User: I have a 93-residue minibinder design against the bacillithiol system protein YtxJ from Pedobacter suwonensis, possibly only one domain of it.
Target sequence: MDLILKEDAEETNPTISNLHIQVICRTLLSCNCYSVNHIINIMTWVNLTSMEQLDEIKNASGFSLIFKHSTRCSISLMAKKNFEFDWDVIPSETKLYFLDLISYRDISNQIAEVFQVAHQSPQILLIKNGDCVLEASHSDISADEVAEVIAA
Starting binder sequence: EDEKRRFLREYSSELREIFREHEDELDEAEIEFVEFFGDQAFDDDDDIDEILSFFERQMGKMIRRAARRGRRRLLRALARLFRRFRRARRRLQ

Predicted structure:
């Protein structure tokens, strides 16, 4: 069985390839010498799939980031890869939500209404205390700017 | 349109060559980006000008990362490519 070929299909998770995680986990489980958490210290997306999660975002006192992404659009994929390239500058307590616009148009519509921000694709919204404090779309999407706003 | 796509392929190829020559200095994120960009198809209906904007932004990020981590050889190579890219891109417009 070629484990490498199976793991190349994991493009739906944008943070670190599932191939890297699975290779590391198999090696460590075989050796049983290391904590996987020490080797995998990378931020990850929480999938935004329910209105309940949107309510949690609205009511949270800390920062939450919503990344709206269309899986059928090269521009959206480029924006996601550019954002992920340096997203470790964002404080680790920040909650990172990923919204698949193809599957969850109803949630996308509700985001525009709740936060009073016109829909764009791709788009990020940084939420604090129920308010959108930063919005950016297309090539303006930047992890550096998110980190700057959080630190302000 | 075809001219802009050839331009993107040319500079993508030069970027990959730089990464190959400096692979001992690359971190995981830099390797992942080079692999992603090499696999990306750009012949759909997507706006080529937006793709060029993302490529330019990515090179800027790689330059800043190389500077922060003291990667002087990589930084010089990336900076030269970035300046050439920006000048050539303006001429395409």
């Amino acid at each position: 069985m070629d484990l490498i070929l199976k793991e190349d299909a994991e493009e739906t998770n944008p943070t670190i390839s599932n191939l890297h995680i699975q290779v590391i986990c198999r090696t460590l489980l075989s050796c049983n010498c290391y904590s996987v958490n020490h080797i995998i210290n990378i931020m990850t997306w929480v999938n935004l799939t329910s209105m309940e999660q949107l309510d949690e975002i609205k009511n949270a006192s800390g920062f939450s980031l919503i990344f709206k992404h269309s899986t059928r659009c090269s521009i959206s994929l480029m924006a996601k890869k550019n954002f992920e390239f340096d997203w470790d500058v964002i404080p680790s307590e920040t909650k990172l939500y990923f919204l698949d616009l193809i599957s969850y148009r109803d949630i996308s519509n509700q985001i525009a209404e709740v936060f009073q921000v016109a829909h764009q694709s791709p788009q990020i919204l940084l939420i604090k205390n129920g308010d959108c404090v930063l919005e950016a779309s297309h090539s303006d999407i930047s992890a550096d700017e998110v980190a700057e706003v959080i630190a302000a | 349109e075809d001219e802009k796509r050839r331009f993107l392929r040319e500079y993508s190829s030069e970027l990959r060559e730089i990464f190959r020559e400096h692979e001992d200095e690359l971190d995981e994120a830099e390797i992942e980006f080079v692999e992603f960009f090499g696999d990306q198809a750009f012949d759909d209906d997507d706006d080529i000008d937006e793709i060029l904007s993302f490529f330019e932004r990515q090179m800027g990020k790689m330059i800043r990362r190389a500077a922060r981590r003291g990667r002087r050889r990589l930084l010089r190579a990336l900076a030269r490519l970035f300046r050439r890219f920006r000048r050539a891109r303006r001429r395409l417009q």
How does the starting design sit on the target?

Model: Its second and third helices, and the loop between them, cover a target helix running roughly from Ser74 to Asp86, plus a loop around His138 to Ser142. Everything here, poses and outcomes alike, is computed from modelled interfaces; nothing has been measured. On the binder, Phe36, Phe37, Phe42 and Phe54 lie against a greasy patch that includes target Leu77 and Met78. Further along, binder Ala29, Glu30, Lys61, Met62 and Arg65 surround target Phe85. Polar contacts frame this: binder Asp46 hydrogen-bonds to target Ser74, and binder Arg64 forms a salt bridge with target Asp144.

User: Start with Glu30 to Lys. Glu30 is on helix 2 and rests against target Phe85. If this replacement were made, would you call the result a stronger or weaker binder?

Model: Weaker, and by a large margin, is the prediction. The model no longer settles on a trustworthy placement, so Lys30 has no contacts worth reading. The replacement reverses the side chain's charge, which may be what hurts, but the contacts cannot confirm it. The starting design remains the parent.

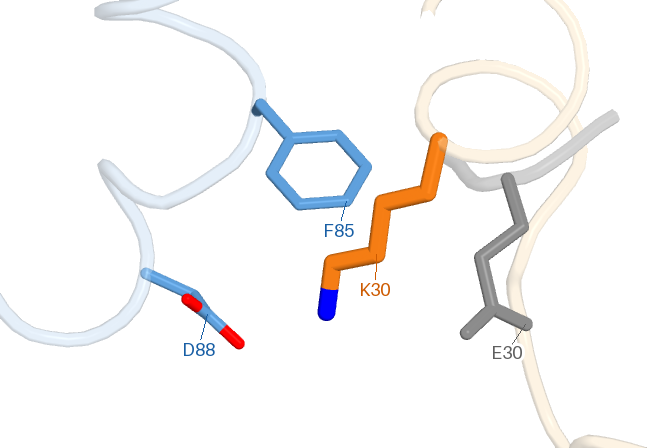
Binder Glu30 to Lys, with the old side chain in gray, the new one in orange, and target Phe85 and Asp88 in blue. Here and below, any dashes link polar atoms that lie close in one sampled model; the text follows the consensus of the predictions, so the two can differ.

User: Next, Phe37 to Trp, also on helix 2. Phe37 sits against target Met78. Classify the effect on interface affinity: enhancing, neutral or detrimental?

Model: Enhancing, as predicted. Trp37 keeps the contact with target Met78, and a larger aromatic surface probably suits that greasy neighbour. Elsewhere, binder Glu50 gains a hydrogen bond to target His138 and binder Ile51 reaches target Met78, while binder Gln40 loses its hydrogen bond to target Ser74. The Trp37 variant becomes the parent.

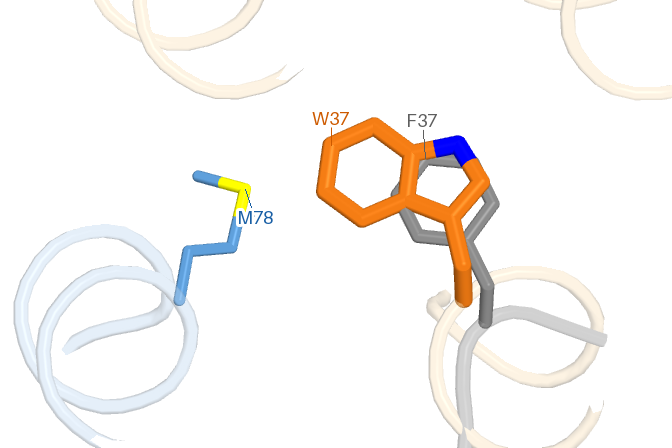
Binder Phe37 to Trp beside target Met78.

User: Now Phe54 to Leu on helix 3. In the parent, Phe54 touches target Ile75, Met78, Ala79, His138 and Ser139. Is this replacement likely to strengthen binding?

Model: No, it probably weakens it. Leu54 holds on to most of those neighbours but loses target His138, and its backbone now hydrogen-bonds to target Asn82. The pose shifts, and binder Gln58 gives up its own hydrogen bond to Asn82. Less aromatic surface and that lost bond may both contribute. The parent keeps Phe54.

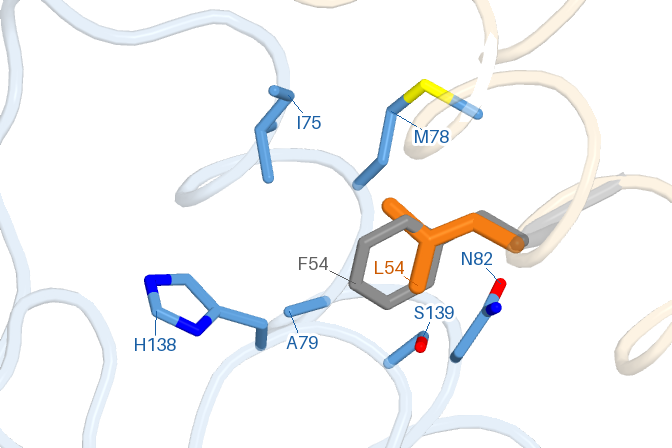
Binder Phe54 to Leu, the old binder laid onto the new pose, with target Ile75, Met78, Ala79, Asn82, His138 and Ser139.

User: Take three replacements together: Ala29 to Glu, Gln58 to Ala and Lys61 to Leu. Ala29 touches target Phe85. Gln58 hydrogen-bonds to target Asn82 and also lies against Phe85. Lys61 contacts Phe85, pairs with target Asp86 and hydrogen-bonds to target Ser142. Compared with the parent, does this variant improve binding to the target?

Model: Yes, binding is predicted to improve. Leu61 now lies against target Asn82 and Phe85, while Glu29 and Ala58 make only marginal contact. The pose shifts, bringing binder Phe33 and Trp37 onto Asn82, with Trp37 also hydrogen-bonding to it. This happens despite the loss of Lys61's polar contacts. A greasy Leu beside Phe85 is a plausible help, but the three replacements cannot be separated. All three carry forward in the new parent.

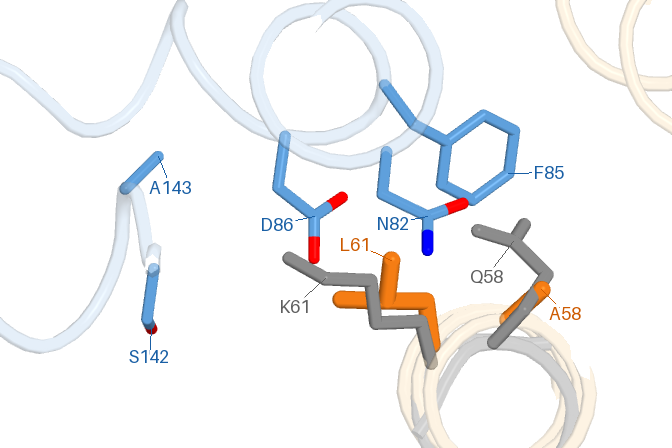
Binder Gln58 to Ala and Lys61 to Leu, with target Asn82, Phe85, Asp86, Ser142 and Ala143.

User: What about Gln40 to Met, in the loop after helix 2? Gln40 has no lasting target contact in this parent. Would ordering this variant give me a better binder than I have now?

Model: No, an equivalent binder is the expectation. Met40 finds no steady contact either, so its extra greasiness probably has nothing to act on. The parent keeps Gln40.

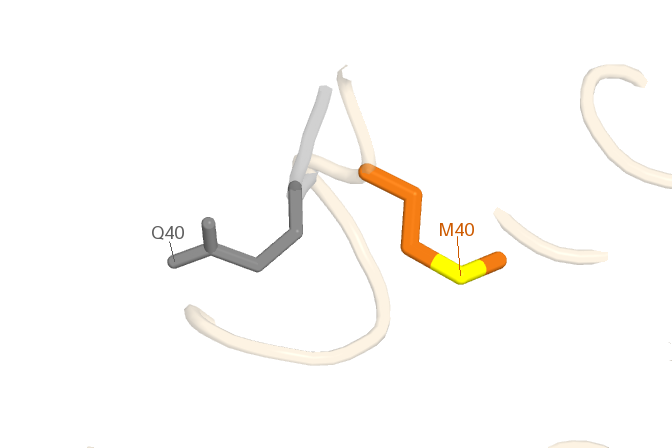
Binder Gln40 to Met, with no target residue close enough to be drawn.

User: Consider Phe33 to His on helix 2. Phe33 lies against target Lys81, Asn82 and Phe85. Would the variant be a stronger or weaker binder?

Model: Weaker, by prediction. His33 gains a hydrogen bond to target Asn82 and stays near Phe85, but it leaves Lys81, and binder Trp37 loses both its hydrogen bond to and its contact with Asn82. A smaller, more polar ring is probably a poorer filler here. Phe33 stays in the parent.

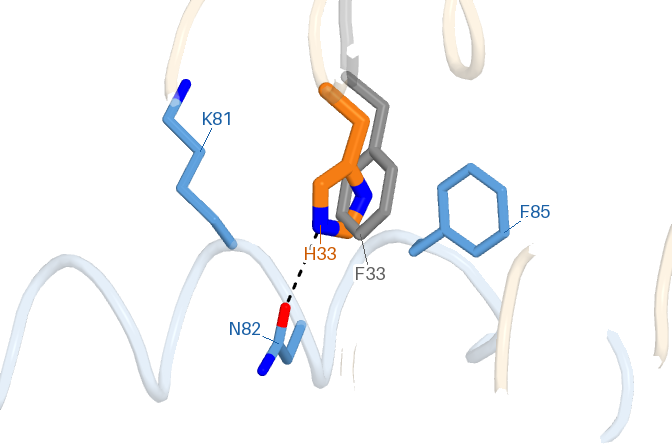
Binder Phe33 to His, with target Lys81, Asn82 and Phe85.

User: Another set of three: Glu30 to His, Asp46 to Arg and Glu50 to Arg. Glu30 touches target Phe85. Asp46, in the loop, hydrogen-bonds to target Ser74 and touches Ile75. Glu50, on helix 3, touches Ile75 and hydrogen-bonds to target His138. Enhancing, neutral or detrimental for affinity?

Model: Detrimental, and strongly so in the prediction. His30 only grazes Phe85, Arg46 has no steady contact, and Arg50 stays against His138 without the hydrogen bond. Binder Arg65 also loses its hydrogen bond to the backbone of Phe85. Removing three acids and adding two positive charges probably disrupts this polar edge, though the damage cannot be assigned to any one replacement. The parent is unchanged.

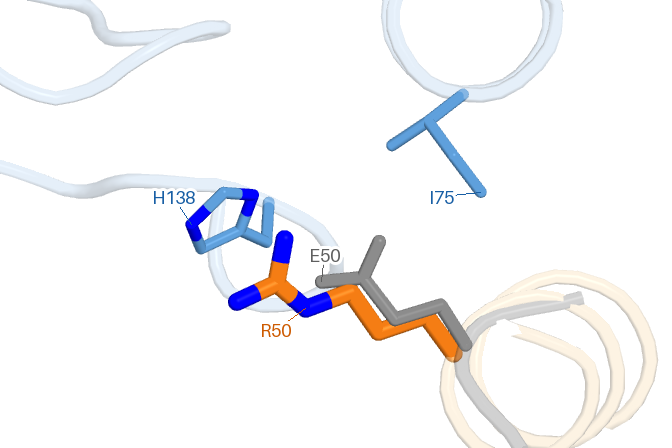
Binder Glu50 to Arg, with target Ile75 and His138.

User: Try Phe54 to Leu again, now that the parent carries Glu29, Ala58 and Leu61. Phe54 still touches target Ile75, Met78, Ala79, His138 and Ser139, and its backbone already hydrogen-bonds to Asn82. Is the replacement likely to strengthen binding this time?

Model: Yes, likely. Leu54 keeps the backbone bond and every neighbour except His138. The pose shifts, and binder Glu50 trades its hydrogen bond to His138 for bonds to Ser139, side chain and backbone. The contacts look much as they did in the earlier attempt, so they don't fully explain the reversal. One difference is that position 58 is now Ala, leaving no Gln58 hydrogen bond to lose. Leu54 enters the parent.

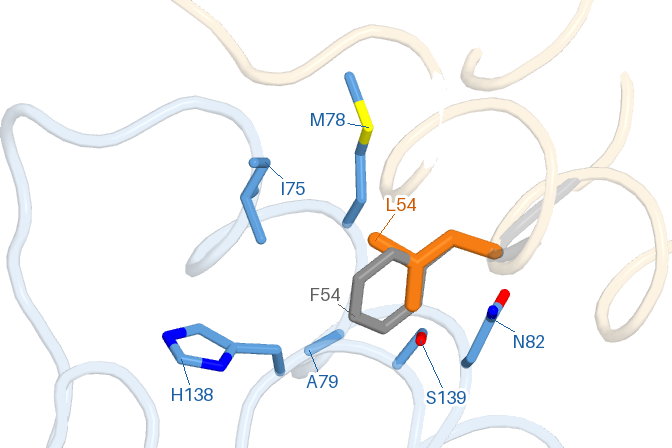
Binder Phe54 to Leu in the later parent, the old binder laid onto the new pose, with target Ile75, Met78, Ala79, Asn82, His138 and Ser139.

User: Asp43 to Gly, then, in the loop. Asp43 makes no steady target contact. Compared with the parent, is binding improved?

Model: No, binding is predicted to be on a par. Gly43 merely grazes target Ser74, and binder Trp37 loses its contact with Asn82. Asp43 was contributing little directly, which fits a small effect. It stays in the parent.

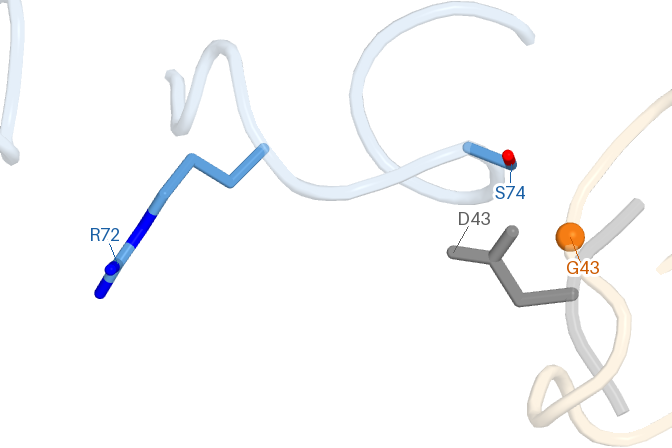
Binder Asp43 to Gly, with target Arg72 and Ser74.

User: And Asp43 to Glu, which keeps the charge on a longer side chain? Would ordering it give me a better binder than the parent?

Model: No, an equivalent one, as far as the model can tell. Glu43 also just brushes Ser74. The pose shifts, and two contacts disappear: binder Glu32's salt bridge with target Lys81 and Trp37's contact with Asn82. The contacts alone do not show why those losses cost so little. Asp43 remains.

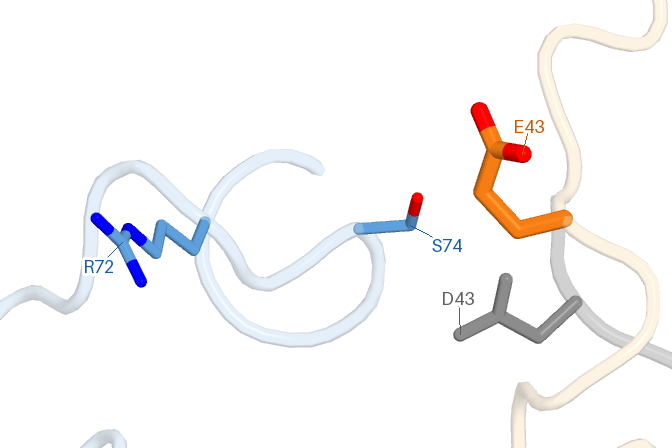
Binder Asp43 to Glu, with target Arg72 and Ser74.

User: Three more together: Leu8 to Phe, Glu50 to Asp and Ile51 to Val. Leu8, on helix 1, touches nothing on the target. Glu50 contacts target Ile75 and hydrogen-bonds to Ser139. Ile51 sits against Met78. Stronger or weaker?

Model: Neither; the prediction is comparable to before. Phe8 still touches nothing, Asp50 keeps a hydrogen bond to Ser139 but leaves Ile75, and Val51 stays on Met78. The pose shifts and binder Asp46 picks up Ile75. The replacements at 50 and 51 are conservative in charge and polarity, which probably limits the change. The parent stands.

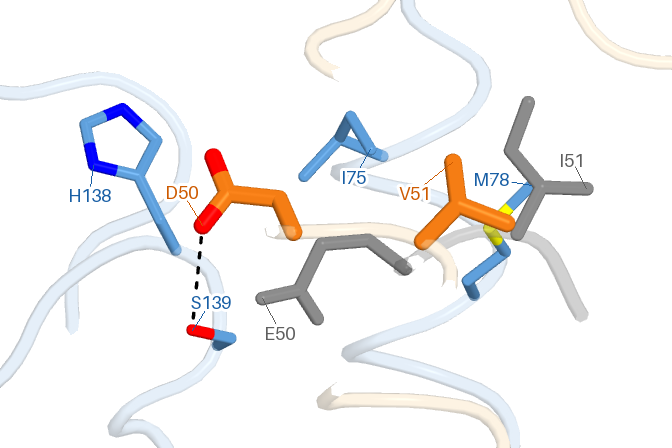
Binder Glu50 to Asp and Ile51 to Val, with target Ile75, Met78, His138 and Ser139.

User: Glu32 to Asp on helix 2 is next. Glu32 forms a salt bridge with target Lys81. Enhancing, neutral or detrimental?

Model: Neutral, by prediction. Asp32 keeps the salt bridge, as expected when the negative charge is preserved. The parent retains Glu32.

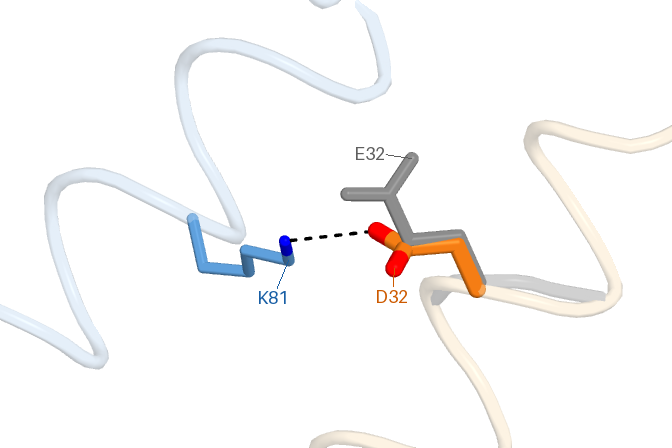
Binder Glu32 to Asp, the old binder laid onto the new pose, with target Lys81.

User: Now combine Glu32 to Asp with Ile48 to Met and Glu50 to Asp. Glu32 pairs with Lys81, Ile48 has no steady target contact, and Glu50 touches Ile75 and hydrogen-bonds to Ser139. Is this likely to strengthen binding?

Model: No, it is probably neutral. Asp32 keeps its salt bridge and Met48 still makes no contact. Asp50 stays against Ile75 but loses its bonds to Ser139, and binder Asp46 loses its hydrogen bond to Ser74. The contacts suggest a cost that the prediction does not show. Nothing carries forward.

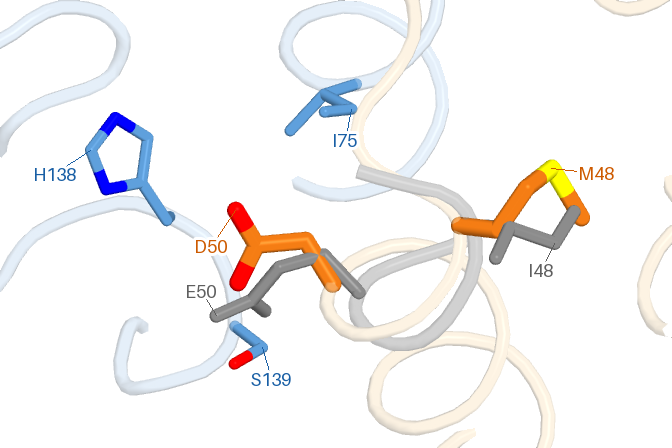
Binder Ile48 to Met and Glu50 to Asp, with target Ile75, His138 and Ser139.

User: Take Ile51 to Val alone. Ile51 sits against target Met78. Does this variant bind better than the parent?

Model: No, binding is expected to be on a par. Val51 keeps the Met78 contact, and after a shift in pose binder Asp46 again reaches Ile75. One greasy side chain replaces another of similar character, so a small effect is reasonable. Ile51 stays.

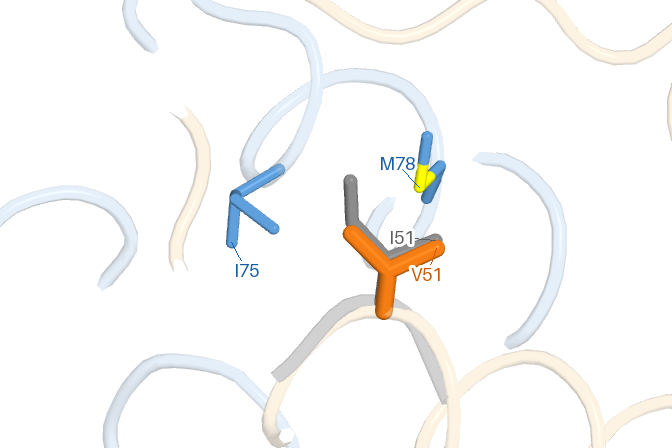
Binder Ile51 to Val, with target Ile75 and Met78.

User: Finally for helix 3, Arg65 to Lys. Arg65 lies against target Phe85 and hydrogen-bonds to its backbone. Would ordering this give me a better binder?

Model: No, an equivalent binder is predicted. Lys65 stays against Phe85 but loses the hydrogen bond, and after a pose shift Glu32 no longer pairs with Lys81. Keeping a long, positively charged side chain may be enough here. The parent keeps Arg65.

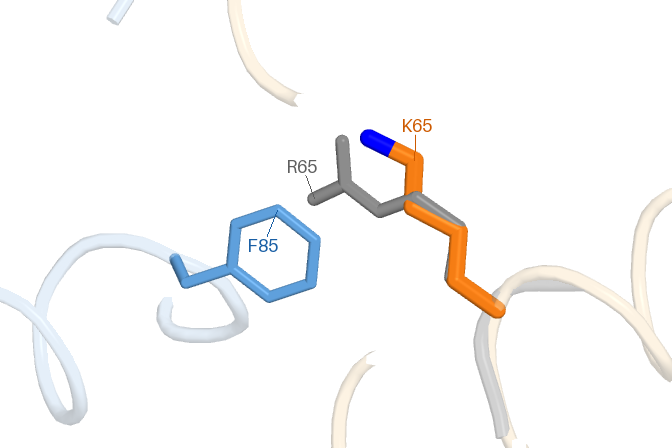
Binder Arg65 to Lys, the old binder laid onto the new pose, with target Phe85.

User: Which design is best overall, and how does it compare with the start?

Model: The best is the parent as it now stands, with Glu29, Trp37, Leu54, Ala58 and Leu61. It is predicted to be far better than the starting design, with a confidently modelled interface.
Final binder sequence: EDEKRRFLREYSSELREIFREHEDELDEEEIEFVEFWGDQAFDDDDDIDEILSLFERAMGLMIRRAARRGRRRLLRALARLFRRFRRARRRLQ

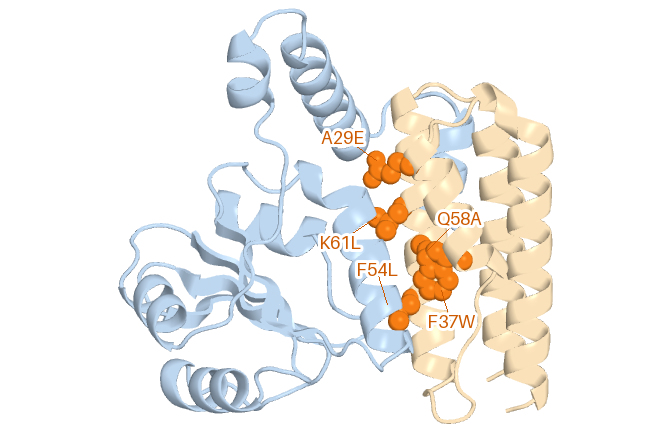
The whole final complex, target in pale blue and binder in pale orange, with the side chains that differ from the start as orange spheres.

User: What does this target want from a binder?

Model: The predictions favor a greasy core with charged residues around it. On helix 2, position 33 wants Phe rather than His, and 37 favors Trp over Phe, against target Met78 and Asn82. Phe36 covers Leu77, Met78 and Lys81, but was never varied. On helix 3, Leu61 beside Phe85 looks favorable, though it was tested only together with Glu29 and Ala58. Position 54 needs a greasy side chain, and whether Phe or Leu is better depends on its surroundings.

Around that core, an acid at 32 suits target Lys81, and Glu or Asp serves equally well. Arg or Lys works at 65. Avoid Lys at 30; His there, along with Arg at 46 and 50, also came out much worse, but only as a group. Positions 43 and 51 tolerate the modest changes tried, so they offer little to gain from those. Above all, retest a replacement when its neighbours change: Leu54 is predicted to hurt in one parent and help in another.